Interviewer: The target is a thioredoxin domain-containing protein from Flavobacteriales.

Target sequence: MFKKLILLVFSLVCVTNLHSQKFVPNIPIETFKGTYTTMSKELSDDSYYILSFWATWCVPCINELDALNEVYDELSKDLNFKVYAISTDDARTKRRVRPLVNGKSWKFDVLLDENHDLKRALNISGLPHTIIAKQNEILHRRVGYAPGEELDLLEKLKEYEVE

Starting minibinder: GNYFRKIFEIAERKLEILEEEDDPEDEEVIQKLRFLLRQVKYNNIEDLDEEPLELYLEAQLGEDVAKEIIEEYKAQ

The two are predicted to dock like this:
Amino acid sequence: MFKKLILLVFSLVCVTNLHSQKFVPNIPIETFKGTYTTMSKELSDDSYYILSFWATWCVPCINELDALNEVYDELSKDLNFKVYAISTDDARTKRRVRPLVNGKSWKFDVLLDENHDLKRALNISGLPHTIIAKQNEILHRRVGYAPGEELDLLEKLKEYEVE
Amino acid sequence: GNYFRKIFEIAERKLEILEEEDDPEDEEVIQKLRFLLRQVKYNNIEDLDEEPLELYLEAQLGEDVAKEIIEEYKAQ
């Protein structure tokens, strides 16, 4: 009896730790309109998500988002996914986010992580940082961008959808 | 511009020195510098003004390393 209880507690701890490391945490996040929501609400659909962490001063981030936007409509015909462009601009540069986005024709939604609570919880240090999630479960991470890698990211997404 | 080029020349030299010394305590800084220089190589960030460039350095390298590079530029 005592040994079975110890094994049960150990198994539960291992499972919870594994799931915690694999999941986008339910952190409050600001919408582009300036209202607040939570990551769990934003990721609630039975869908794949591309979470693209960027900043207005991050040229490689903007290059990736522009490239994703160029191929979005064609790839959405065959792939069920949504993109969130998550700004990490802090108080010094947050005011630049909306003008920059309003000057773009991006087909995806923008969220704002001004306080870096989401960035820190996901242990994101270098930009761009791109996550593939199924709902809130993290499946893949990529750090950095070079031209053409947006297609490799979407090929990775195809691999998950087939499974 | 000229500011961008000189800043990244300093960053390249710093990386070369750290790689040659190969001190385990520098591994995190080495990886951050490699990441920075890879992003520069494949993205056209030469046109950034001083403030956006300094924000980029700070975010990628941390405040201390970014300040060190900027101060070295100013000492030239």
């Amino acid at each position: 009896m005592f040994k079975k209880l110890i094994l049960l507690v150990f198994s539960l701890v291992c499972v919870t730790n594994l799931h915690s490391q694999k999941f986008v945490p339910n952190i409050p996040i600001e919408t582009f309109k300036g209202t607040y929501t939570t990551m769990s609400k934003e990721l609630s659909d039975d869908s794949y998500y591309i979470l693209s962490f960027w900043a207005t001063w991050c040229v490689p981030c903007i290059n990736e988002l522009d490239a994703l936007n160029e191929v979005y409509d064609e790839l959405s015909k065959d792939l069920n996914f949504k993109v969130y462009a998550i700004s990490t601009d802090d108080a010094r540069t947050k005011r630049r986010v909306r003008p920059l986005v309003n000057g773009k024709s991006w087909k995806f939604d923008v969220l704002l992580d001004e306080n870096h609570d989401l960035k820190r919880a996901l242990n994101i240090s270098g930009l761009p940082h791109t996550i593939i999630a199924k709902q809130n479960e993290i499946l893949h991470r990529r750090v950095g961008y070079a031209p053409g890698e947006e297609l490799d990211l979407l090929e990775k997404l195809k691999e998950y959808e087939v499974e | 511009g000229n500011y961008f080029r000189k800043i990244f020349e300093i960053a390249e030299r710093k990386l070369e020195i750290l790689e040659e010394e190969d001190d385990p305590e520098d591994e995190e800084v080495i990886q951050k510098l490699r990441f920075l220089l890879r992003q520069v190589k494949y993205n056209n960030i030469e046109d950034l003004d001083e403030e956006p460039l300094e924000l980029y350095l700070e975010a990628q390298l941390g405040e201390d390393v970014a300040k060190e590079i900027i101060e070295e530029y100013k000492a030239q």

Designer: All structures and binding effects here are computed, not measured.

Interviewer: Round one is p.Ala59Leu, in the binder's helix 3, where alanine rests on target Trp57. True or false: predicted binding falls below the starting design's.

Designer: True, far below. No reliable pose emerges, so contacts cannot explain it, though leucine may be too bulky here. The starting design stays.

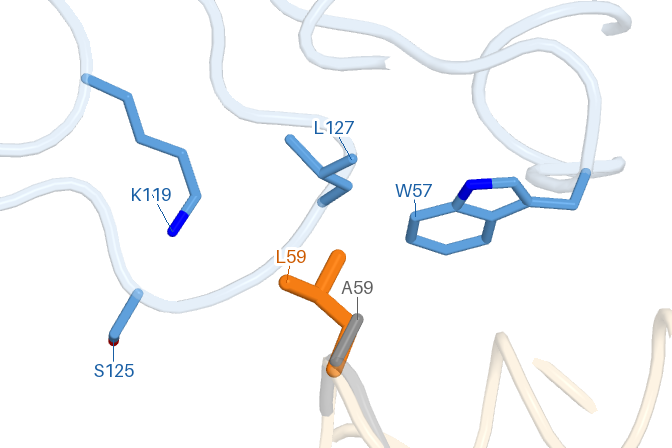
Binder substitution p.Ala59Leu near target Trp57, Lys119 and Leu127, with the old side chain gray, the new one orange and target residues blue. Dashes in these pictures mark polar contacts in a single prediction; a bond that most other predictions lack is treated as absent in the text.

Interviewer: Next is p.Pro52Asp + p.Ala59Asp, both in helix 3. The proline only grazes target Trp57, while the alanine lies against it. Is this variant predicted to bind less well?

Designer: No, better, and it becomes the best design so far. Both aspartates contact Trp57. Asp52 forms a salt bridge with target Arg96, while Asp59 pairs with target Lys119 and hydrogen-bonds to the Leu127 backbone. Complementary charge probably helps, though neither substitution can be credited alone.

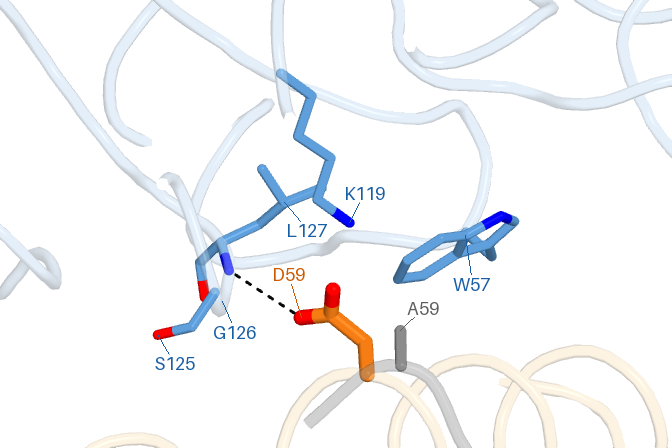
Substitution p.Ala59Asp with target Trp57, Lys119 and Leu127.

Interviewer: In helix 2, p.Gln39Asn replaces a glutamine that touches target Gly144 and hydrogen-bonds to the Tyr145 backbone. Does it gain or lose predicted affinity against the best design so far?

Designer: It loses affinity and is dropped. Asn39 meets target Pro60 but gives up both earlier contacts, plausibly through its shorter reach.

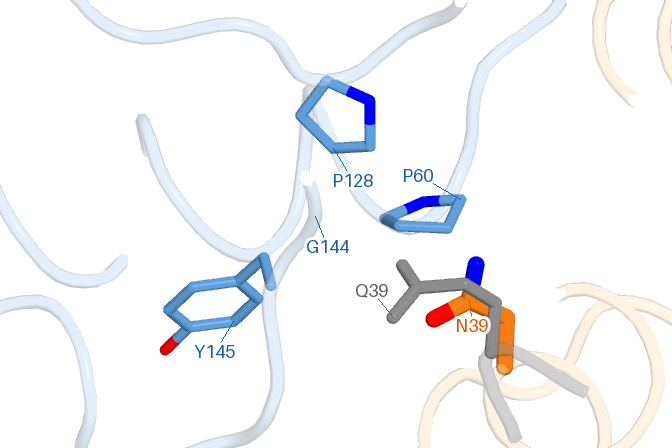
Substitution p.Gln39Asn with target Pro60, Gly144 and Tyr145.

Interviewer: Take p.Tyr42Met + p.Ile45Glu + p.Asp52Trp. Tyr42 in helix 2 covers target Ala146, Ile45 in the following loop touches target Pro60, and Asp52 meets target Trp57 and Arg96. What is the expected outcome?

Designer: Greatly diminished binding. Met42 still touches Ala146 and Trp52 touches Trp57, but the Arg96 salt bridge disappears and Glu45 finds no lasting partner. Either loss could contribute.

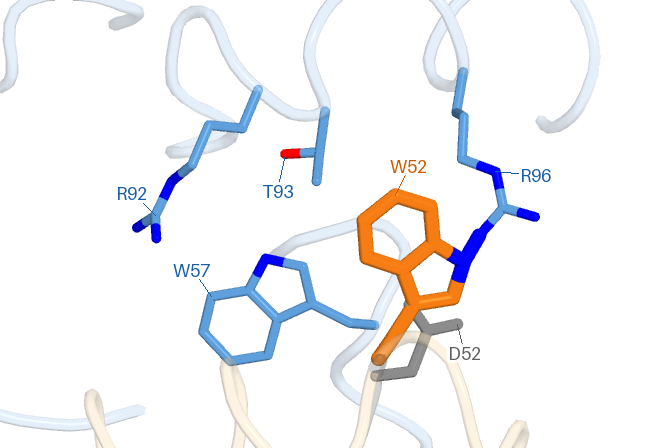
Substitution p.Asp52Trp with target Trp57, Arg92 and Arg96.

Interviewer: Now p.Asn43Glu + p.Ile45Val + p.Asp52Val. The loop's Asn43 hydrogen-bonds to target Asn63 and the Tyr145 backbone. It and Ile45 touch target Pro60, and Asp52 pairs with target Arg96. Predict the consequence for engagement.

Designer: Probably much weaker engagement, with no trustworthy pose to inspect. Glutamate lacks asparagine's side-chain hydrogen-bond donor and valine cannot form a salt bridge, but the cause remains uncertain.

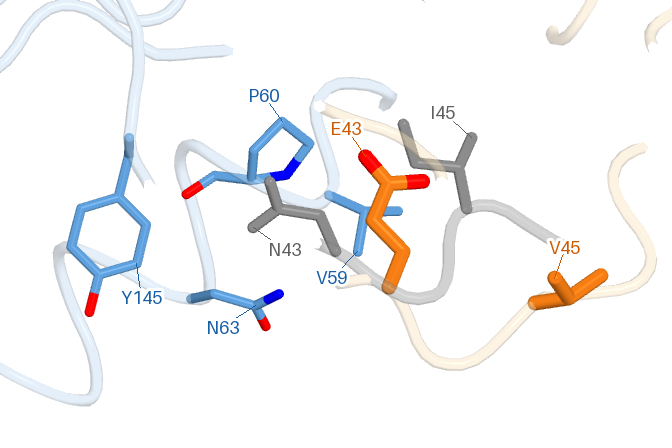
Substitutions p.Asn43Glu + p.Ile45Val with target Val59, Pro60, Asn63 and Tyr145.

Interviewer: With p.Asp59Leu, we replace the aspartate that bonds to target Lys119 and the Leu127 backbone. I need to match the best design so far. Is it predicted to clear that bar?

Designer: No, it falls far short. Leu59 touches target Trp57 and Leu127 but makes neither polar bond. This spot apparently suits a compact polar group better than hydrophobic bulk.

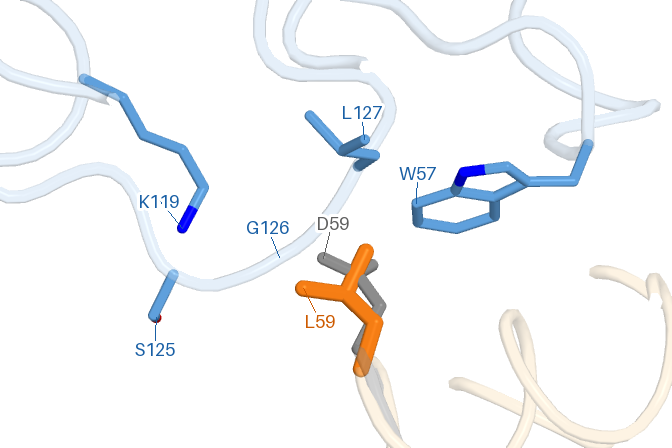
Substitution p.Asp59Leu with target Trp57, Lys119 and Leu127.

Interviewer: In helix 3, p.Tyr56Phe changes a ring lying against target Trp57 and Pro60. True or false: the binder is now expected to bind less well.

Designer: False, it binds better in the model and is carried forward. The contacts are unchanged, so they don't explain the gain. Perhaps the hydroxyl was costly to bury against these nonpolar rings.

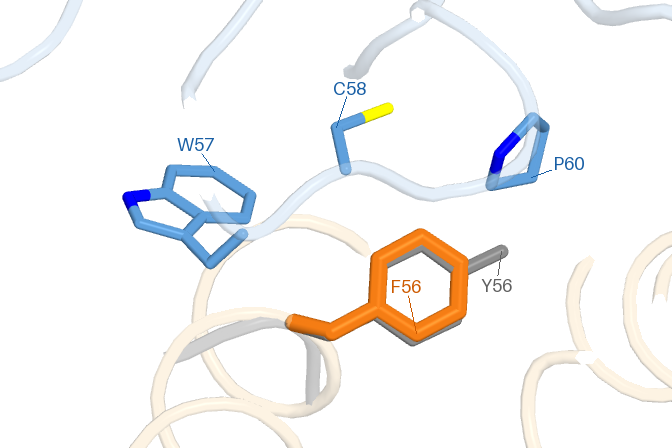
Substitution p.Tyr56Phe with target Trp57, Cys58 and Pro60.

Interviewer: Consider p.Gln39Leu + p.Glu51Lys + p.Asp59Asn. Gln39 currently touches target Pro60 and Gly144, Glu51 in helix 3 brushes target Arg96, and Asp59 bonds to target Lys119 and Leu127. Is predicted binding weaker?

Designer: No, about the same, so it is not adopted. Leu39 retains the packing and Lys51 makes no stable contact. Asn59 loses the salt bridge but hydrogen-bonds to the target backbone at Ser125 and Leu127, suggesting that charge is negotiable there.

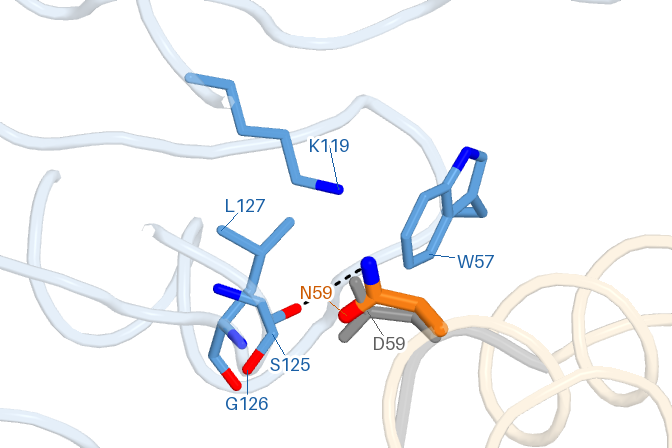
Substitution p.Asp59Asn with target Lys119, Ser125 and Leu127.

Interviewer: In the loop, p.Ile45Met replaces the isoleucine on target Pro60. Does modelled affinity rise or fall?

Designer: It rises, giving a new best design so far. Met45 covers target Val59 as well as Pro60. Its longer, flexible side chain probably fits this hydrophobic patch more fully.

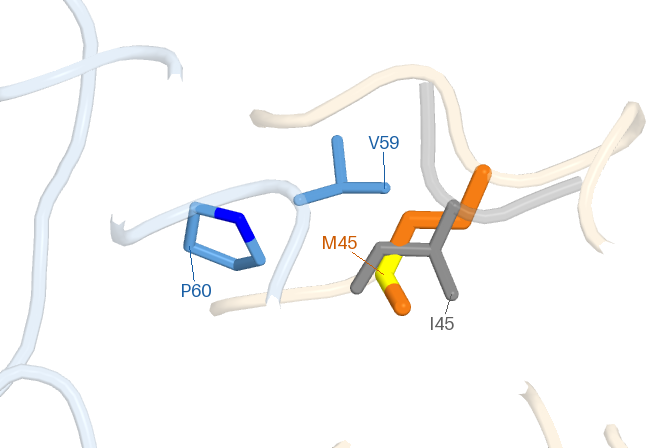
Substitution p.Ile45Met with target Val59 and Pro60.

Interviewer: In helix 1, p.Glu20Ala removes a glutamate with no persistent target contact. What outcome is expected?

Designer: Probably unchanged binding. Alanine makes no contact either, which likely explains the indifference. Glu20 stays.

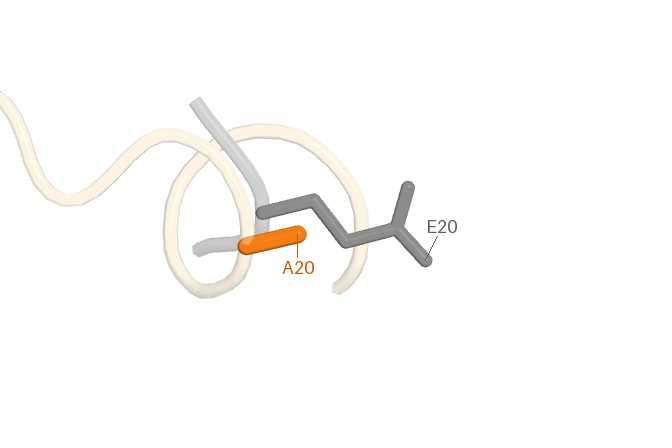
Substitution p.Glu20Ala, with no target residue close enough to draw.

Interviewer: Here is p.Gln39Asn on the current design, where Gln39 touches target Pro60 and Gly144 and bonds to the Tyr145 backbone. What do you predict for engagement?

Designer: Little change, so glutamine remains. Asn39 loses Gly144 but this time keeps the Tyr145 hydrogen bond, while binder Phe35 picks up target Gly126 and Leu127. The cost of a substitution seems to depend on its surroundings.

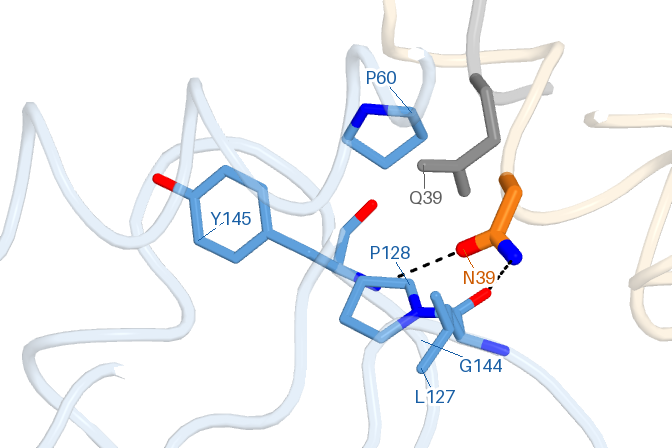
Substitution p.Gln39Asn with target Pro60, Leu127, Gly144 and Tyr145.

Interviewer: Then p.Asp47Gly alters a loop residue without a regular target partner. Is it predicted to be at least as good as the best design so far?

Designer: Yes, it roughly matches it, without replacing it. Glycine also stays clear of the target, so this side chain seems dispensable.

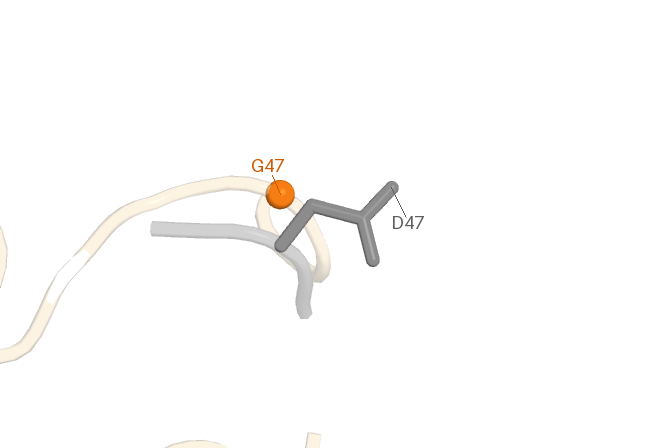
Substitution p.Asp47Gly, with no target residue within drawing range.

Interviewer: Next, p.Phe35Ile + p.Asn44Gly + p.Leu48Gln. Phe35 in helix 2 lies on target Val143 and Gly144. In the loop, Asn44 skims target Val59 and Leu48 leans on it. True or false: predicted binding weakens.

Designer: False, it strengthens, and all three are carried forward. Ile35 keeps Val143, Gly44 makes no steady contact, and Gln48 keeps Val59 while hydrogen-bonding to the target's Trp57 backbone. Binder Gln39 gains a bond to the target's Leu127 backbone, and the binder's Asn43 backbone gains one to target Asn63. These bonds may account for the gain, but no substitution is isolated.

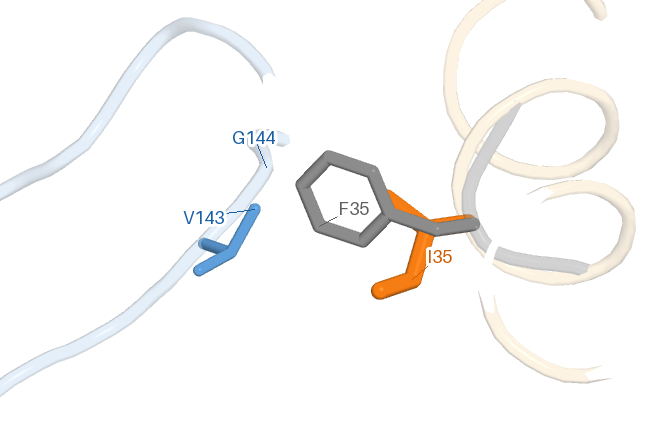
Substitution p.Phe35Ile with target Val143 and Gly144, the old binder laid onto the new pose.

Interviewer: In helix 3, p.Leu55Ala trims a leucine resting on target Trp57. Should that variant bind less well?

Designer: No, about as well by prediction, and Leu55 stays. Alanine still reaches Trp57, so bulk seems unnecessary. Binder Gln39 loses its bond to target Leu127 without evident cost.

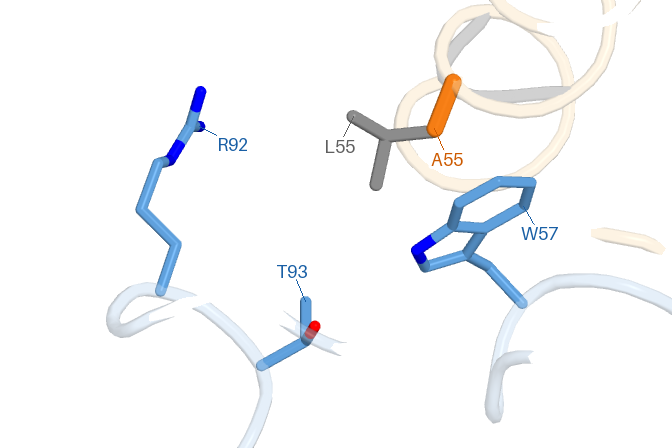
Substitution p.Leu55Ala with target Trp57, Arg92 and Thr93.

Interviewer: Take p.Ile35Trp + p.Arg38Ser + p.Phe56Ile. Ile35 touches target Val143, Arg38 in helix 2 pairs with target Glu149, and Phe56 spans target Trp57, Cys58 and Pro60. Is predicted affinity gained or lost?

Designer: Lost, by a wide margin. Trp35 adds Gly144, but Ser38 abandons Glu149 and Ile56 holds only Trp57. The lost salt bridge and thinner packing probably outweigh a new pairing of binder Glu58 with target Arg92.

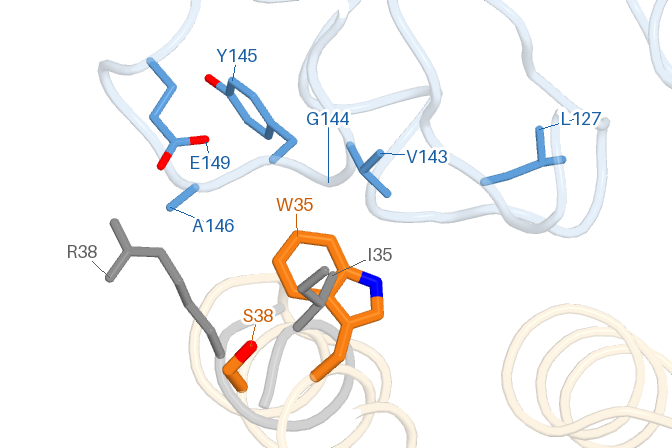
Substitutions p.Ile35Trp + p.Arg38Ser with target Val143, Gly144 and Glu149.

Interviewer: Now p.Lys32Glu + p.Leu55Glu. Lys32 in helix 2 hardly reaches target Ser125, and Leu55 sits on target Trp57. What binding do you expect?

Designer: About the same, so neither is kept. Glu32 has no steady partner. Glu55 retains Trp57 and pairs with target Arg92, but also approaches the negative target Asp90, so attraction and repulsion may cancel.

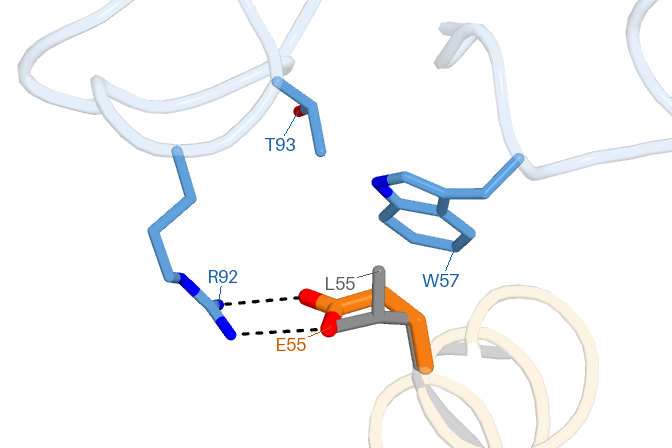
Substitution p.Leu55Glu with target Trp57, Arg92 and Thr93.

Interviewer: With p.Ile35Met, the residue on target Val143 changes. Predict the effect on engagement.

Designer: Probably no real change, and Ile35 remains. Methionine covers Val143 too, suggesting that either hydrophobic shape serves.

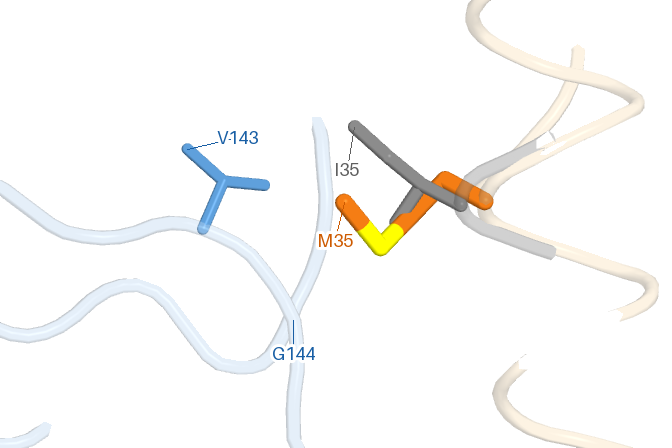
Substitution p.Ile35Met with target Val143 and Gly144.

Interviewer: Consider p.Lys32His + p.Arg38Gln + p.Phe56Ile. Lys32 grazes target Ser125, Arg38 pairs with target Glu149, and Phe56 covers target Trp57, Cys58 and Pro60. Is it predicted to hold level with the best design so far?

Designer: No, it falls short. His32 settles against Ser125, but Gln38 only brushes Ala146 and Glu149, and Ile56 again keeps just Trp57. Positions 38 and 56 are the likely causes, though their effects cannot be separated.

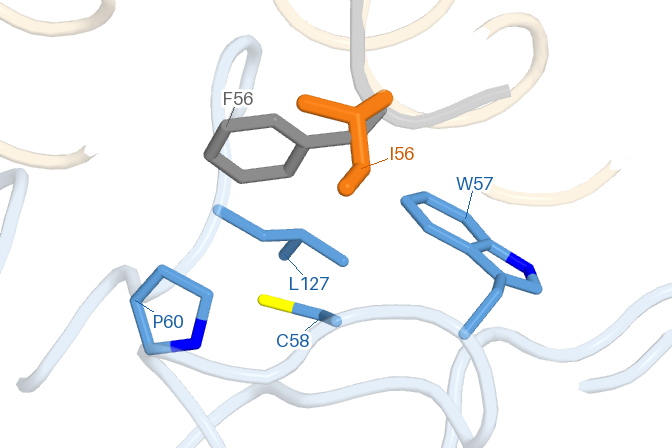
Substitution p.Phe56Ile with target Trp57, Cys58 and Pro60.

Interviewer: Then p.Tyr42Val + p.Phe56His + p.Asp59Ser. Tyr42 covers target Ala146, Phe56 spans target Trp57, Cys58 and Pro60, and Asp59 touches target Trp57 and Gly126 and bonds to the Leu127 backbone. True or false: predicted binding drops.

Designer: True, steeply. Val42 touches target Ala146 and Pro147, His56 loses Cys58, and Ser59 trades the Leu127 bond for one to the target's Ser125 backbone. A more polar ring and the lost Leu127 bond could both matter.

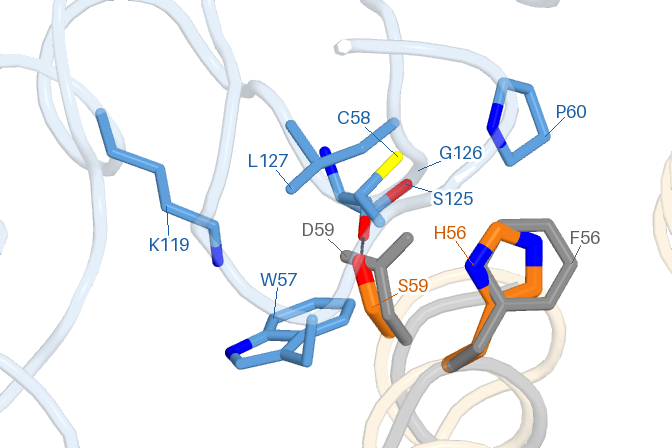
Substitutions p.Phe56His + p.Asp59Ser with target Trp57, Pro60, Ser125 and Leu127.

Interviewer: Which design is best overall?

Designer: The one from round thirteen, carrying p.Phe35Ile + p.Asn44Gly + p.Ile45Met + p.Leu48Gln + p.Pro52Asp + p.Tyr56Phe + p.Ala59Asp. It is predicted to bind far better than the starting design, with a confidently modelled interface.

Final sequence: GNYFRKIFEIAERKLEILEEEDDPEDEEVIQKLRILLRQVKYNGMEDQDEEDLELFLEDQLGEDVAKEIIEEYKAQ

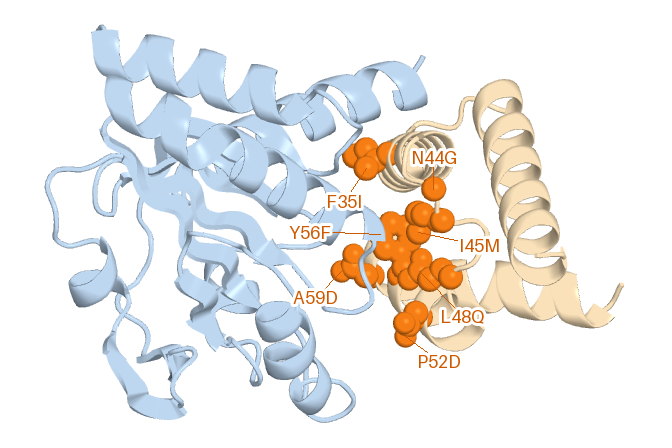
The final complex, with the target pale blue, the binder pale orange and side chains that differ from the start as orange spheres.

Interviewer: What does this target want from a binder?

Designer: The predictions favor nonpolar cover over the target's Trp57 to Pro60 stretch, from phenylalanine at binder position 56 and methionine at 45. Around it, they favor polar partners for the target's backbone: Gln48 for Trp57, Gln39 and Asn43 for Tyr145, and Gln60 and Asp59, or possibly Asn59, for Leu127. Binder Asp52 and Arg38 complement target Arg96 and Glu149, while Tyr42 covers target Ala146, though evidence for these comes from combined substitutions.

Binder position 35 accepts isoleucine or methionine, and 20, 47 and 55 look tolerant. The clearest thing to avoid is leucine at 59. Variants that remove the charge at 38 or 52, put glutamate at 43 or 45, or put isoleucine or histidine at 56 are also predicted to bind less well, always alongside other changes.